# Heavy- and Light-Chain Swaps in an Antibody Against RsbS

The target is the RsbT antagonist protein RsbS from Thermomonosporaceae, and the binder is an antibody Fv. Residues are numbered sequentially along each chain.

Target sequence: MDRVPVLELDGVLLASIQTELTDATVVALQEDLLDRAAATGADGVVIDVSAVEVIDSYLARVLTEITLAVRMLAARTVVAGMRPAVAVTLVEMGLDLPGVETARSPAHALEMLARR

Starting design, heavy and light chains: VH: EVQLQQPGPVLVKPGPSVKISCKASGFISNFYVDHWVKQSHGKSLEWIGLVLTVVNKIYYNQQFKGKATLTVDTSSSTAYMDLNSLTSEDSAVYYCTRTELVSRGSIVWGTGTTVTVSS VL: QIVLTQSPALMAASPGEKVTITCSVSSSVYIRNLHWYQQKSETSPKPWIYGGNNLTSGVPVRFSGSGSGTSYSLTISSMEAEDAATYYCQQRKPFPYTFGGGTKLEIK

Modelled complex:
């Protein structure tokens, strides 16, 4: 089974989303990320979407569910590398994410989380 | 301001189950988490678990797995907790509590339901 | 599971005295996940201090919170009779969420 690795670095969880994920792989990522965020002392989650050039409605919905659920688990969520087309799609679908931070890159996201 | 309404005291016999409701009223956002907490008389508070309705996931304190079952009816803004196989050790005040994501640490507690398990 | 140990379990203070209640945490947590509640007899706990050092709306400014890592404190700069209550600390990351055993604060 292809699974997206969830890395833990200095109390932060990191996952990178690829444009070619199957529906099954995306669901597995949601489960893995939420279970790790719930069980660990990690205080931040970085979701790297820099490899995502075009987003379909399924990936948009799952990404939104992940970010909302992580936020509900009292973690800071930083979405890194969001391209303008992806951001527009999320807004047009009504999936505005209050309280979710964005960053230019995963490295920038890690810097943002370290400051708090 | 959201308010969490719980039923008043209940007296039950050992063995069967009881279901406690927690109905939200007032302003209700889409961004919240519901938890349940047990307080035995004169004792500390114990976290039972929470429900993430956005992804339909439930996380339990291991000590309450098999004892408590948490559900949510989002259409009625009501959370539920079932306690099964009741014993006198289940006699306590049970609270629901809601954490709102859109305000800074906005935590609301229900009025509490006293469960008394009699012989 | 993270164990929170409050000290003292019971104390009394005269009006005007400074009060410090401590919460020791068995493993390091972040201050933003450490909360304090006030509970008076026969009522639900009330959120009091969230994120370790932020006062809930309506909480008097004589209250403050501090700490990091494994050691946290709630301080009342000048005790008043209305401050008599039981105070609980809580950590909310990781699971299971856990509470301290409480500190019952009485007025002399």
């Amino acid at each position: 089974m292809d699974r997206v690795p969830v890395l833990e670095l200095d109390g932060v969880l990191l996952a990178s989303i690829q444009t070619e994920l199957t529906d099954a792989t995306v669901v597995a990522l949601q489960e893995d990320l939420l279970d790790r965020a719930a069980a660990t002392g990690a205080d931040g989650v970085v979701i790297d979407v820099s490899a995502v050039e075009v987003i379909d409605s399924y990936l948009a919905r799952v990404l939104t569910e992940i970010t909302l659920a992580v936020r509900m688990l009292a973690a800071r969520t930083v979405v890194a590398g969001m391209r303008p087309a992806v951001a527009v799609t999320l807004v047009e679908m009504g999936l505005d994410l209050p309280g979710v931070e964005t960053a230019r890159s995963p490295a920038h996201a890690l810097e943002m989380l370290a400051r708090r | 301001e959201v308010q969490l309404q719980q039923p008043g005291p209940v007296l039950v016999k050992p063995g069967p189950s009881v279901k406690i409701s927690c109905k939200a009223s007032g302003f209700i956002s889409n961004f919240y988490v519901d938890h349940w907490v047990k307080q035995s008389h004169g004792k500390s508070l114990e976290w039972i678990g929470l429900v993430l309705t956005v992804v339909n996931k439930i996380y339990y304190n291991q000590q309450f797995k098999g004892k408590a079952t948490l559900t949510v009816d989002t259409s009625s803004s009501t959370a539920y907790m079932d306690l099964n196989s009741l014993t006198s050790e289940d006699s306590a005040v049970y609270y629901c509590t809601r954490t709102e994501l859109v305000s800074r640490g906005s935590i609301v507690w229900g009025t509490g339901t006293t469960v008394t398990v009699s012989s | 599971q993270i164990v929170l140990t409050q000290s003292p379990a019971l104390m009394a203070a005269s009006p005007g005295e400074k009060v410090t209640i401590t919460c020791s945490v068995s493993s390091s947590v972040y201050i933003r996940n450490l909360h304090w509640y006030q509970q008076k007899s026969e009522t639900s706990p009330k959120p009091w201090i969230y994120g370790g050092n932020n006062l809930t709306s309506g909480v008097p400014v004589r209250f403050s919170g501090s700490g990091s890592g494994t050691s946290y404190s709630l301080t009342i700069s000048s005790m008043e009779a209305e401050d008599a209550a039981t105070y609980y600390c809580q950590q909310r990351k990781p699971f299971p969420y856990t509470f301290g055993g409480g500190t019952k604060l009485e007025i002399k």

Nothing here was measured in a laboratory: a model predicted every structure, and each effect on binding was called from that model's own score for the interface.

## Heavy-chain L101I

The first variant made one swap in CDR-H3, heavy-chain L101I. Predicted binding was essentially unchanged, so the starting design remained the current lead.

Heavy-chain L101 lay against target R71 and M72, and I101 touched the same two residues. Leucine and isoleucine are equally large and equally apolar, which probably explains why the exchange made so little difference.

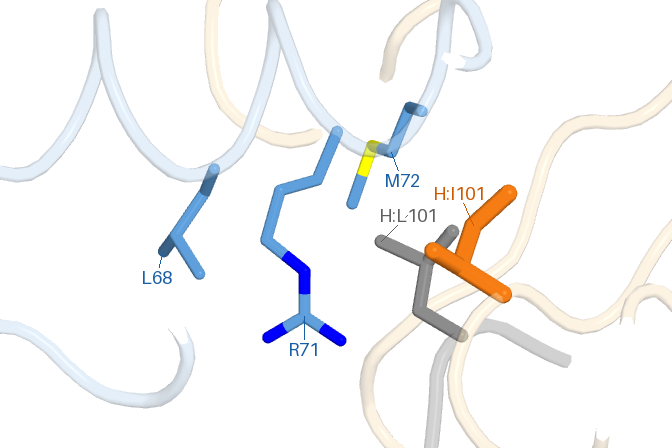
Heavy-chain L101I near target L68, R71 and M72, with the old side chain in gray, the new one in orange and the target's residues in blue. The close-ups each come from a single predicted structure, whose polar contacts are dashed; only those that persist from model to model count as bonds in the text.

## Heavy-chain V55Y

The next variant carried heavy-chain V55Y, in CDR-H2. It was less likely to bind than the current lead, by the model, and was dropped.

Heavy-chain V55 sat among target Q30, L34, E65 and A69, a mostly helical surface where a small apolar side chain made contact with all four. With Y55 the model no longer placed the interface with confidence, so no new contacts can be read. A likely reason is size: tyrosine is much bulkier than valine, and may not fit where V55 did.

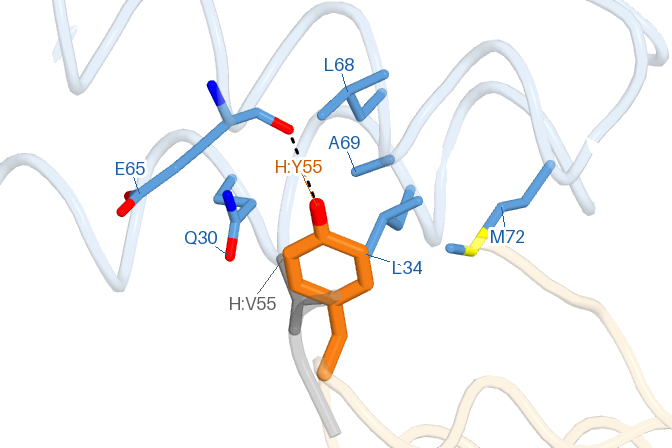
Heavy-chain V55Y near target Q30, L34, E65, L68, A69 and M72.

## Heavy-chain L52A and L101I

Here two heavy-chain swaps were combined, L52A in CDR-H2 and L101I in CDR-H3. The modelled interaction became far weaker, and the current lead stood.

Heavy-chain L52 rested against target M72 and L73, while L101 covered R71 and M72. Neither replacement was placed reliably. L101I had made almost no difference by itself, so suspicion falls on L52A, which trades a large apolar side chain for a very small one. That remains an inference, because L52A was not tried alone.

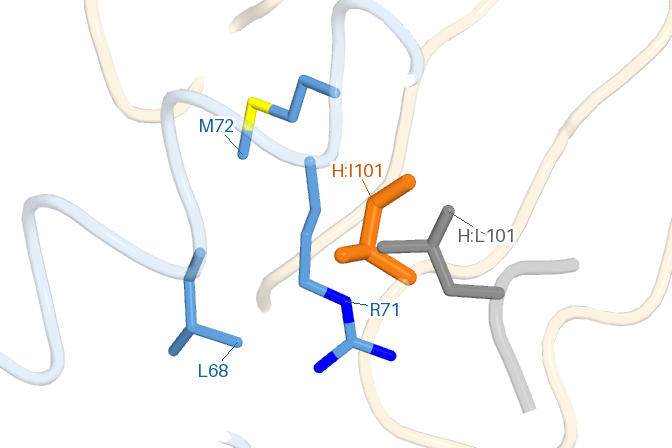
Heavy-chain L101I, from the variant that also carried L52A, near target L68, R71 and M72.

## Heavy-chain V55K with light-chain N33Y

This variant paired heavy-chain V55K, in CDR-H2, with light-chain N33Y, in CDR-L1. Together they were predicted to diminish binding greatly, and neither was kept.

Heavy-chain V55 had its apolar contacts with target L34 and A69, beside Q30 and E65. Light-chain N33, at a separate part of the interface, hydrogen-bonded to target D43. Neither new side chain had a dependable position in the model. Lysine might look attractive beside the acidic E65, but the prediction gives that idea no support. One plausible cost is placing a charge where valine had met apolar neighbors. The N33Y swap could also have contributed, and the pair cannot be separated.

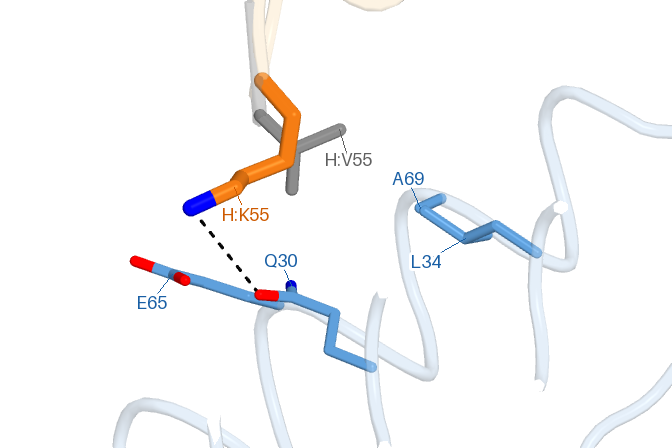
Heavy-chain V55K near target Q30, L34, E65 and A69.

## Heavy-chain F31V and V33A

Two neighboring CDR-H1 positions changed together in this variant, heavy-chain F31V and V33A. Predicted binding improved, and the variant became the current lead, carrying both swaps forward.

Heavy-chain F31 had lain against target L68, and V33 against M72. In the new model, V31 reached both L68 and M72, while A33 kept only a marginal contact with M72. The smaller pair may let one valine cover a patch that two larger side chains had shared. The model does not show how much each swap contributed.

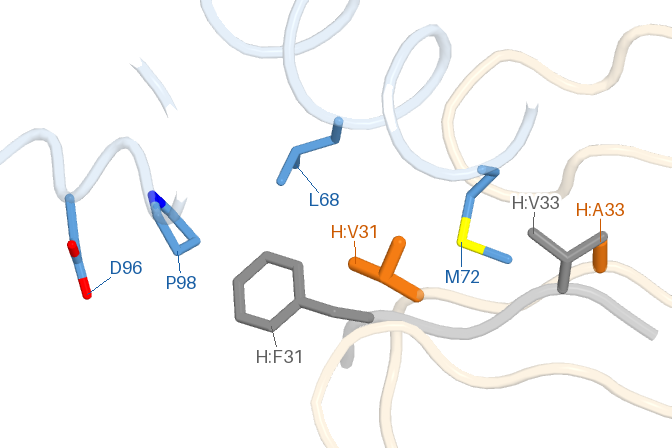
Heavy-chain F31V and V33A near target L68, M72, D96 and P98.

## Heavy-chain V31Y

Position 31 was then changed again, with heavy-chain V31Y in the background of A33. The variant was far less likely to bind than the current lead, by the model, so V31 stayed.

Heavy-chain V31 had touched target L68 and M72. Y31 kept L68 but lost M72, which A33 now contacted instead. The same two target residues were therefore still covered, and the contact list alone does not account for so large a drop. Tyrosine's bulk and its polar hydroxyl may suit this apolar patch less well than compact valine.

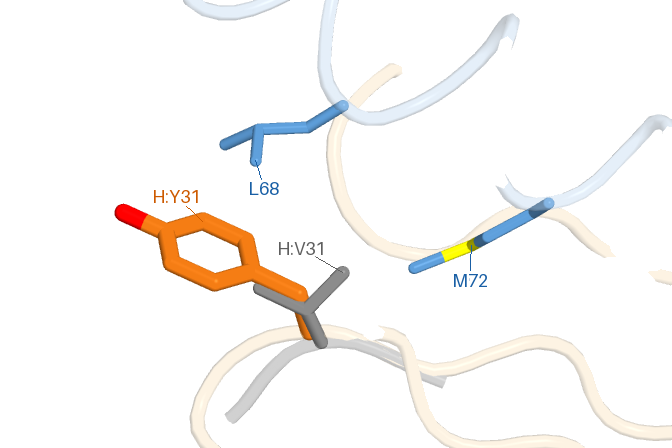
Heavy-chain V31Y near target L68 and M72.

## Light-chain K93N

Attention moves to CDR-L3, where this variant carried light-chain K93N. The modelled interaction was much weaker, and K93 was retained.

The side chain of light-chain K93 hydrogen-bonded to the backbone of target A42, L73 and A74, and lay along G41, A42 and A74. N93 still hydrogen-bonded to backbone, at G41 and A42, but touched only G41 otherwise. Asparagine is polar but much shorter than lysine, so lost reach is the likely explanation. The loss of positive charge could matter too.

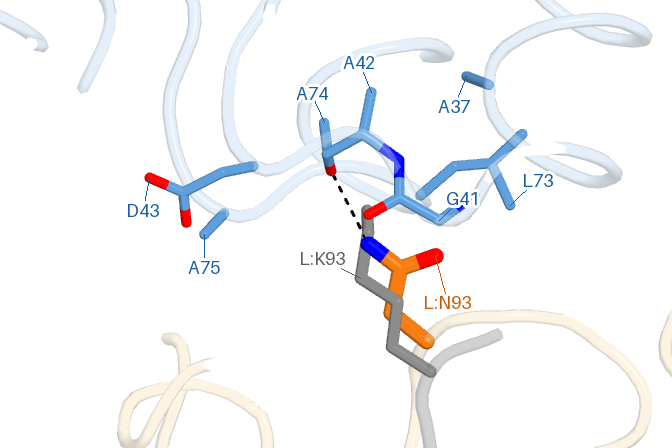
Light-chain K93N near target A37, G41, A42, D43, L73, A74 and A75.

## Heavy-chain L52P and Y59Q

This variant changed two CDR-H2 positions, heavy-chain L52P and Y59Q. It was predicted to bind far less well than the current lead, which was left as it was.

Heavy-chain L52 rested against target M72 and L73. Y59 did more varied work: its side chain hydrogen-bonded to D35 and to the backbone of L34 and D35, while also lying against D35 and A38. Neither P52 nor Q59 was confidently positioned. Glutamine can still hydrogen-bond but has no aromatic ring, and proline is smaller than leucine. Either change could be responsible.

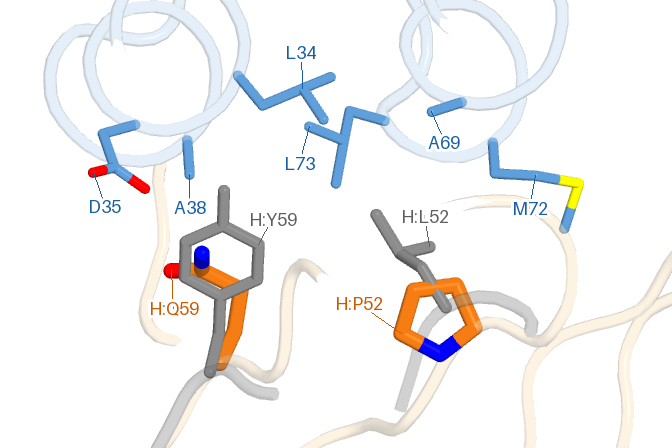
Heavy-chain L52P and Y59Q, laid onto the earlier design's pose, near target L34, D35, A38, A69, M72 and L73.

## Heavy-chain L52Y and Y59F

The same two positions received different residues here, heavy-chain L52Y and Y59F. Once more the prediction was for much weaker binding, and L52 and Y59 both remained.

The contacts at stake were those just described: L52 against target M72 and L73, and Y59 at L34, D35 and A38. The new side chains could not be placed with confidence. Phenylalanine keeps the ring but lacks the hydroxyl, so it cannot supply the side-chain hydrogen bonds that Y59 made. That may explain part of the loss, but L52Y changed size and polarity at the same time.

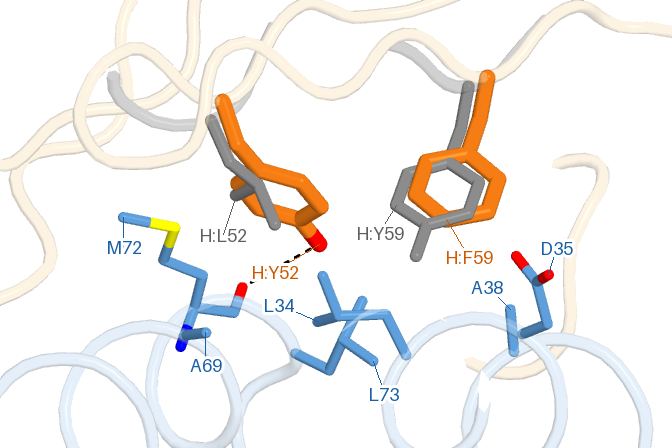
Heavy-chain L52Y and Y59F near target L34, D35, A38, A69, M72 and L73.

## Heavy-chain V55Y, with V31 and A33 in place

Heavy-chain V55Y returned here as a single swap, now alongside V31 and A33. Its modelled binding was far below that of the current lead, and V55 was kept.

In this background, V55 contacted target L34, E65 and A69. Y55 again had no trustworthy placement. Since the swap was unfavorable in both backgrounds, the simplest inference is still that tyrosine is too large for this site.

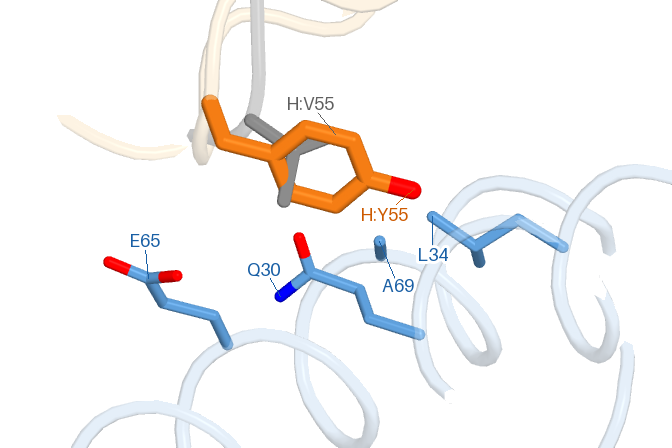
Heavy-chain V55Y, laid onto the earlier design's pose, near target Q30, L34, E65 and A69.

## Heavy-chain V102D

This variant carried one CDR-H3 swap, heavy-chain V102D. It was predicted to boost binding and became the current lead, so D102 was carried forward.

Heavy-chain V102 had made no steady contact with the target. D102 formed a salt bridge with target R71, and this pairing of opposite charges is the likeliest source of the gain. The light chain also shifted its contacts: K93 hydrogen-bonded to the backbone of A37, P94 met T40, and F95 made a backbone-to-backbone hydrogen bond with A38.

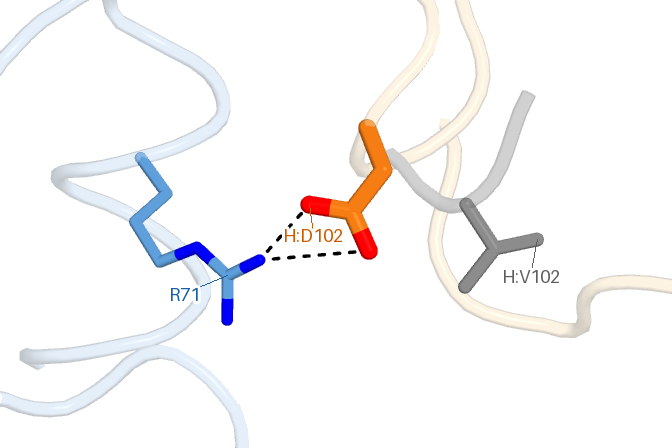
Heavy-chain V102D near target R71, with the old binder laid onto the new pose.

## Heavy-chain L52A with light-chain F95S

The next variant joined heavy-chain L52A, in CDR-H2, to light-chain F95S, in CDR-L3. Together they made the modelled interaction far weaker, and the current lead did not change.

Heavy-chain L52 lay against target M72 and L73. Light-chain F95 lay against A38 and L73, besides its backbone hydrogen bond with A38. Neither A52 nor S95 was settled in the model. Both swaps remove apolar surface near L73, a reasonable explanation that still leaves their shares unknown.

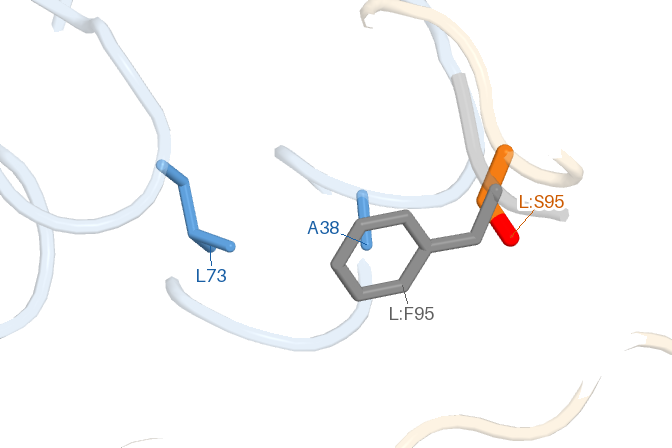
Light-chain F95S near target A38 and L73.

## Light-chain F95V

Light-chain F95 was changed again, this time alone, to valine. Predicted binding improved, and V95 joined the current lead.

V95 kept the backbone-to-backbone hydrogen bond with target A38 and still touched A38, but gave up L73. Heavy-chain Y59 made contact with L73 instead, while light-chain K93 no longer lay against A42. A smaller apolar side chain evidently sufficed in the model, perhaps because valine suits the small A38 well.

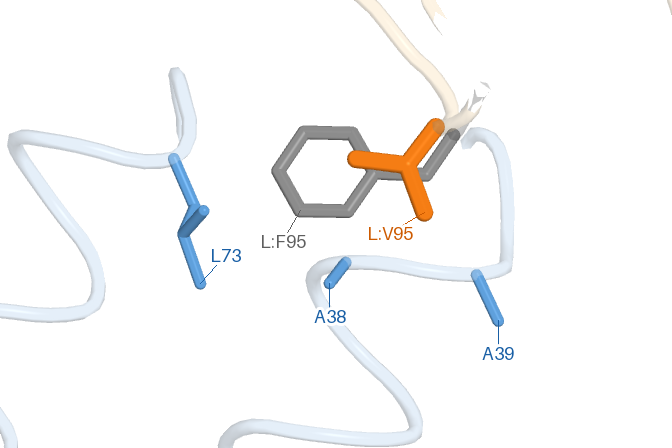
Light-chain F95V near target A38, A39 and L73.

## Heavy-chain V31I with light-chain P94L

This variant combined heavy-chain V31I, in CDR-H1, with light-chain P94L, in CDR-L3. It was less likely to bind than the current lead, by the model, and both swaps were set aside.

I31 kept the contacts of V31 with target L68 and M72. L94 still met A39 but lost T40. Light-chain K93 gained a salt bridge with D43 and a hydrogen bond to the backbone of G41, yet lost those to the backbone of A37 and A42; light-chain Y30 gained a hydrogen bond to D43, and heavy-chain Y59 lost L73. With gains and losses so mixed, the contacts do not settle the cause.

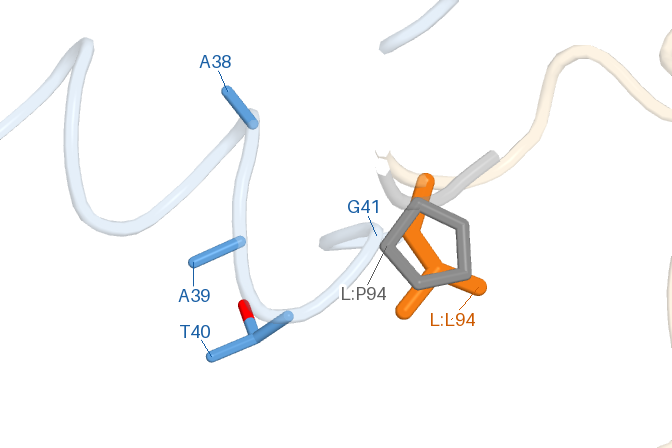
Light-chain P94L near target A38, A39, T40 and G41.

## The final design

The best design overall was the F95V variant. It differs from the start by heavy-chain F31V, V33A and V102D and light-chain F95V, and its predicted binding is far better.

Final design, heavy and light chains: VH: EVQLQQPGPVLVKPGPSVKISCKASGFISNVYADHWVKQSHGKSLEWIGLVLTVVNKIYYNQQFKGKATLTVDTSSSTAYMDLNSLTSEDSAVYYCTRTELDSRGSIVWGTGTTVTVSS VL: QIVLTQSPALMAASPGEKVTITCSVSSSVYIRNLHWYQQKSETSPKPWIYGGNNLTSGVPVRFSGSGSGTSYSLTISSMEAEDAATYYCQQRKPVPYTFGGGTKLEIK

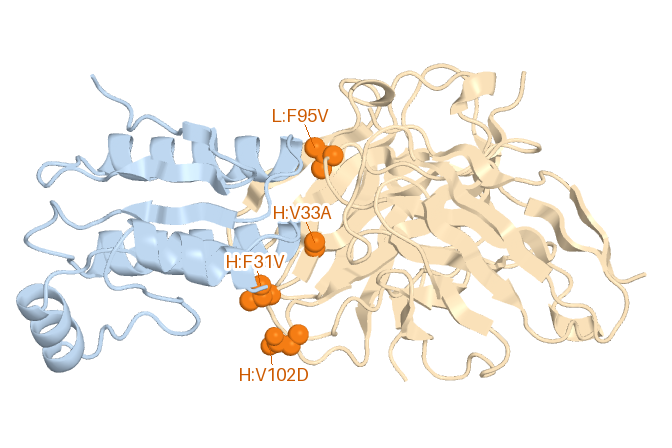
The whole final complex, with the target in pale blue, the binder in pale orange and the side chains that differ from the start as orange spheres.

## What this target wants from a binder

The predictions favor compact apolar side chains over the target's helical surface. At heavy-chain 31, valine over L68 and M72 did well, and tyrosine did badly. At heavy-chain 55, valine beside L34, E65 and A69 is preferred; tyrosine failed twice, and lysine failed in a pair. Heavy-chain L52, against M72 and L73, is best left alone: every variant that changed it fell sharply, though always with a second swap. Heavy-chain 101 accepts leucine or isoleucine.

Polar groups pay off where they have a partner. Heavy-chain D102 suits R71, and heavy-chain Y59 seems to need both its ring and its hydroxyl near D35, though it was only tested together with L52. Light-chain 93 favors the long, positively charged lysine, which reaches the backbone around the A37 to A42 stretch and L73; asparagine was a poor substitute. Light-chain 95 favors valine over phenylalanine, while serine looked unpromising in a pair.

What the predictions advise against is bulk at heavy-chain 31 and 55, and shortening light-chain K93.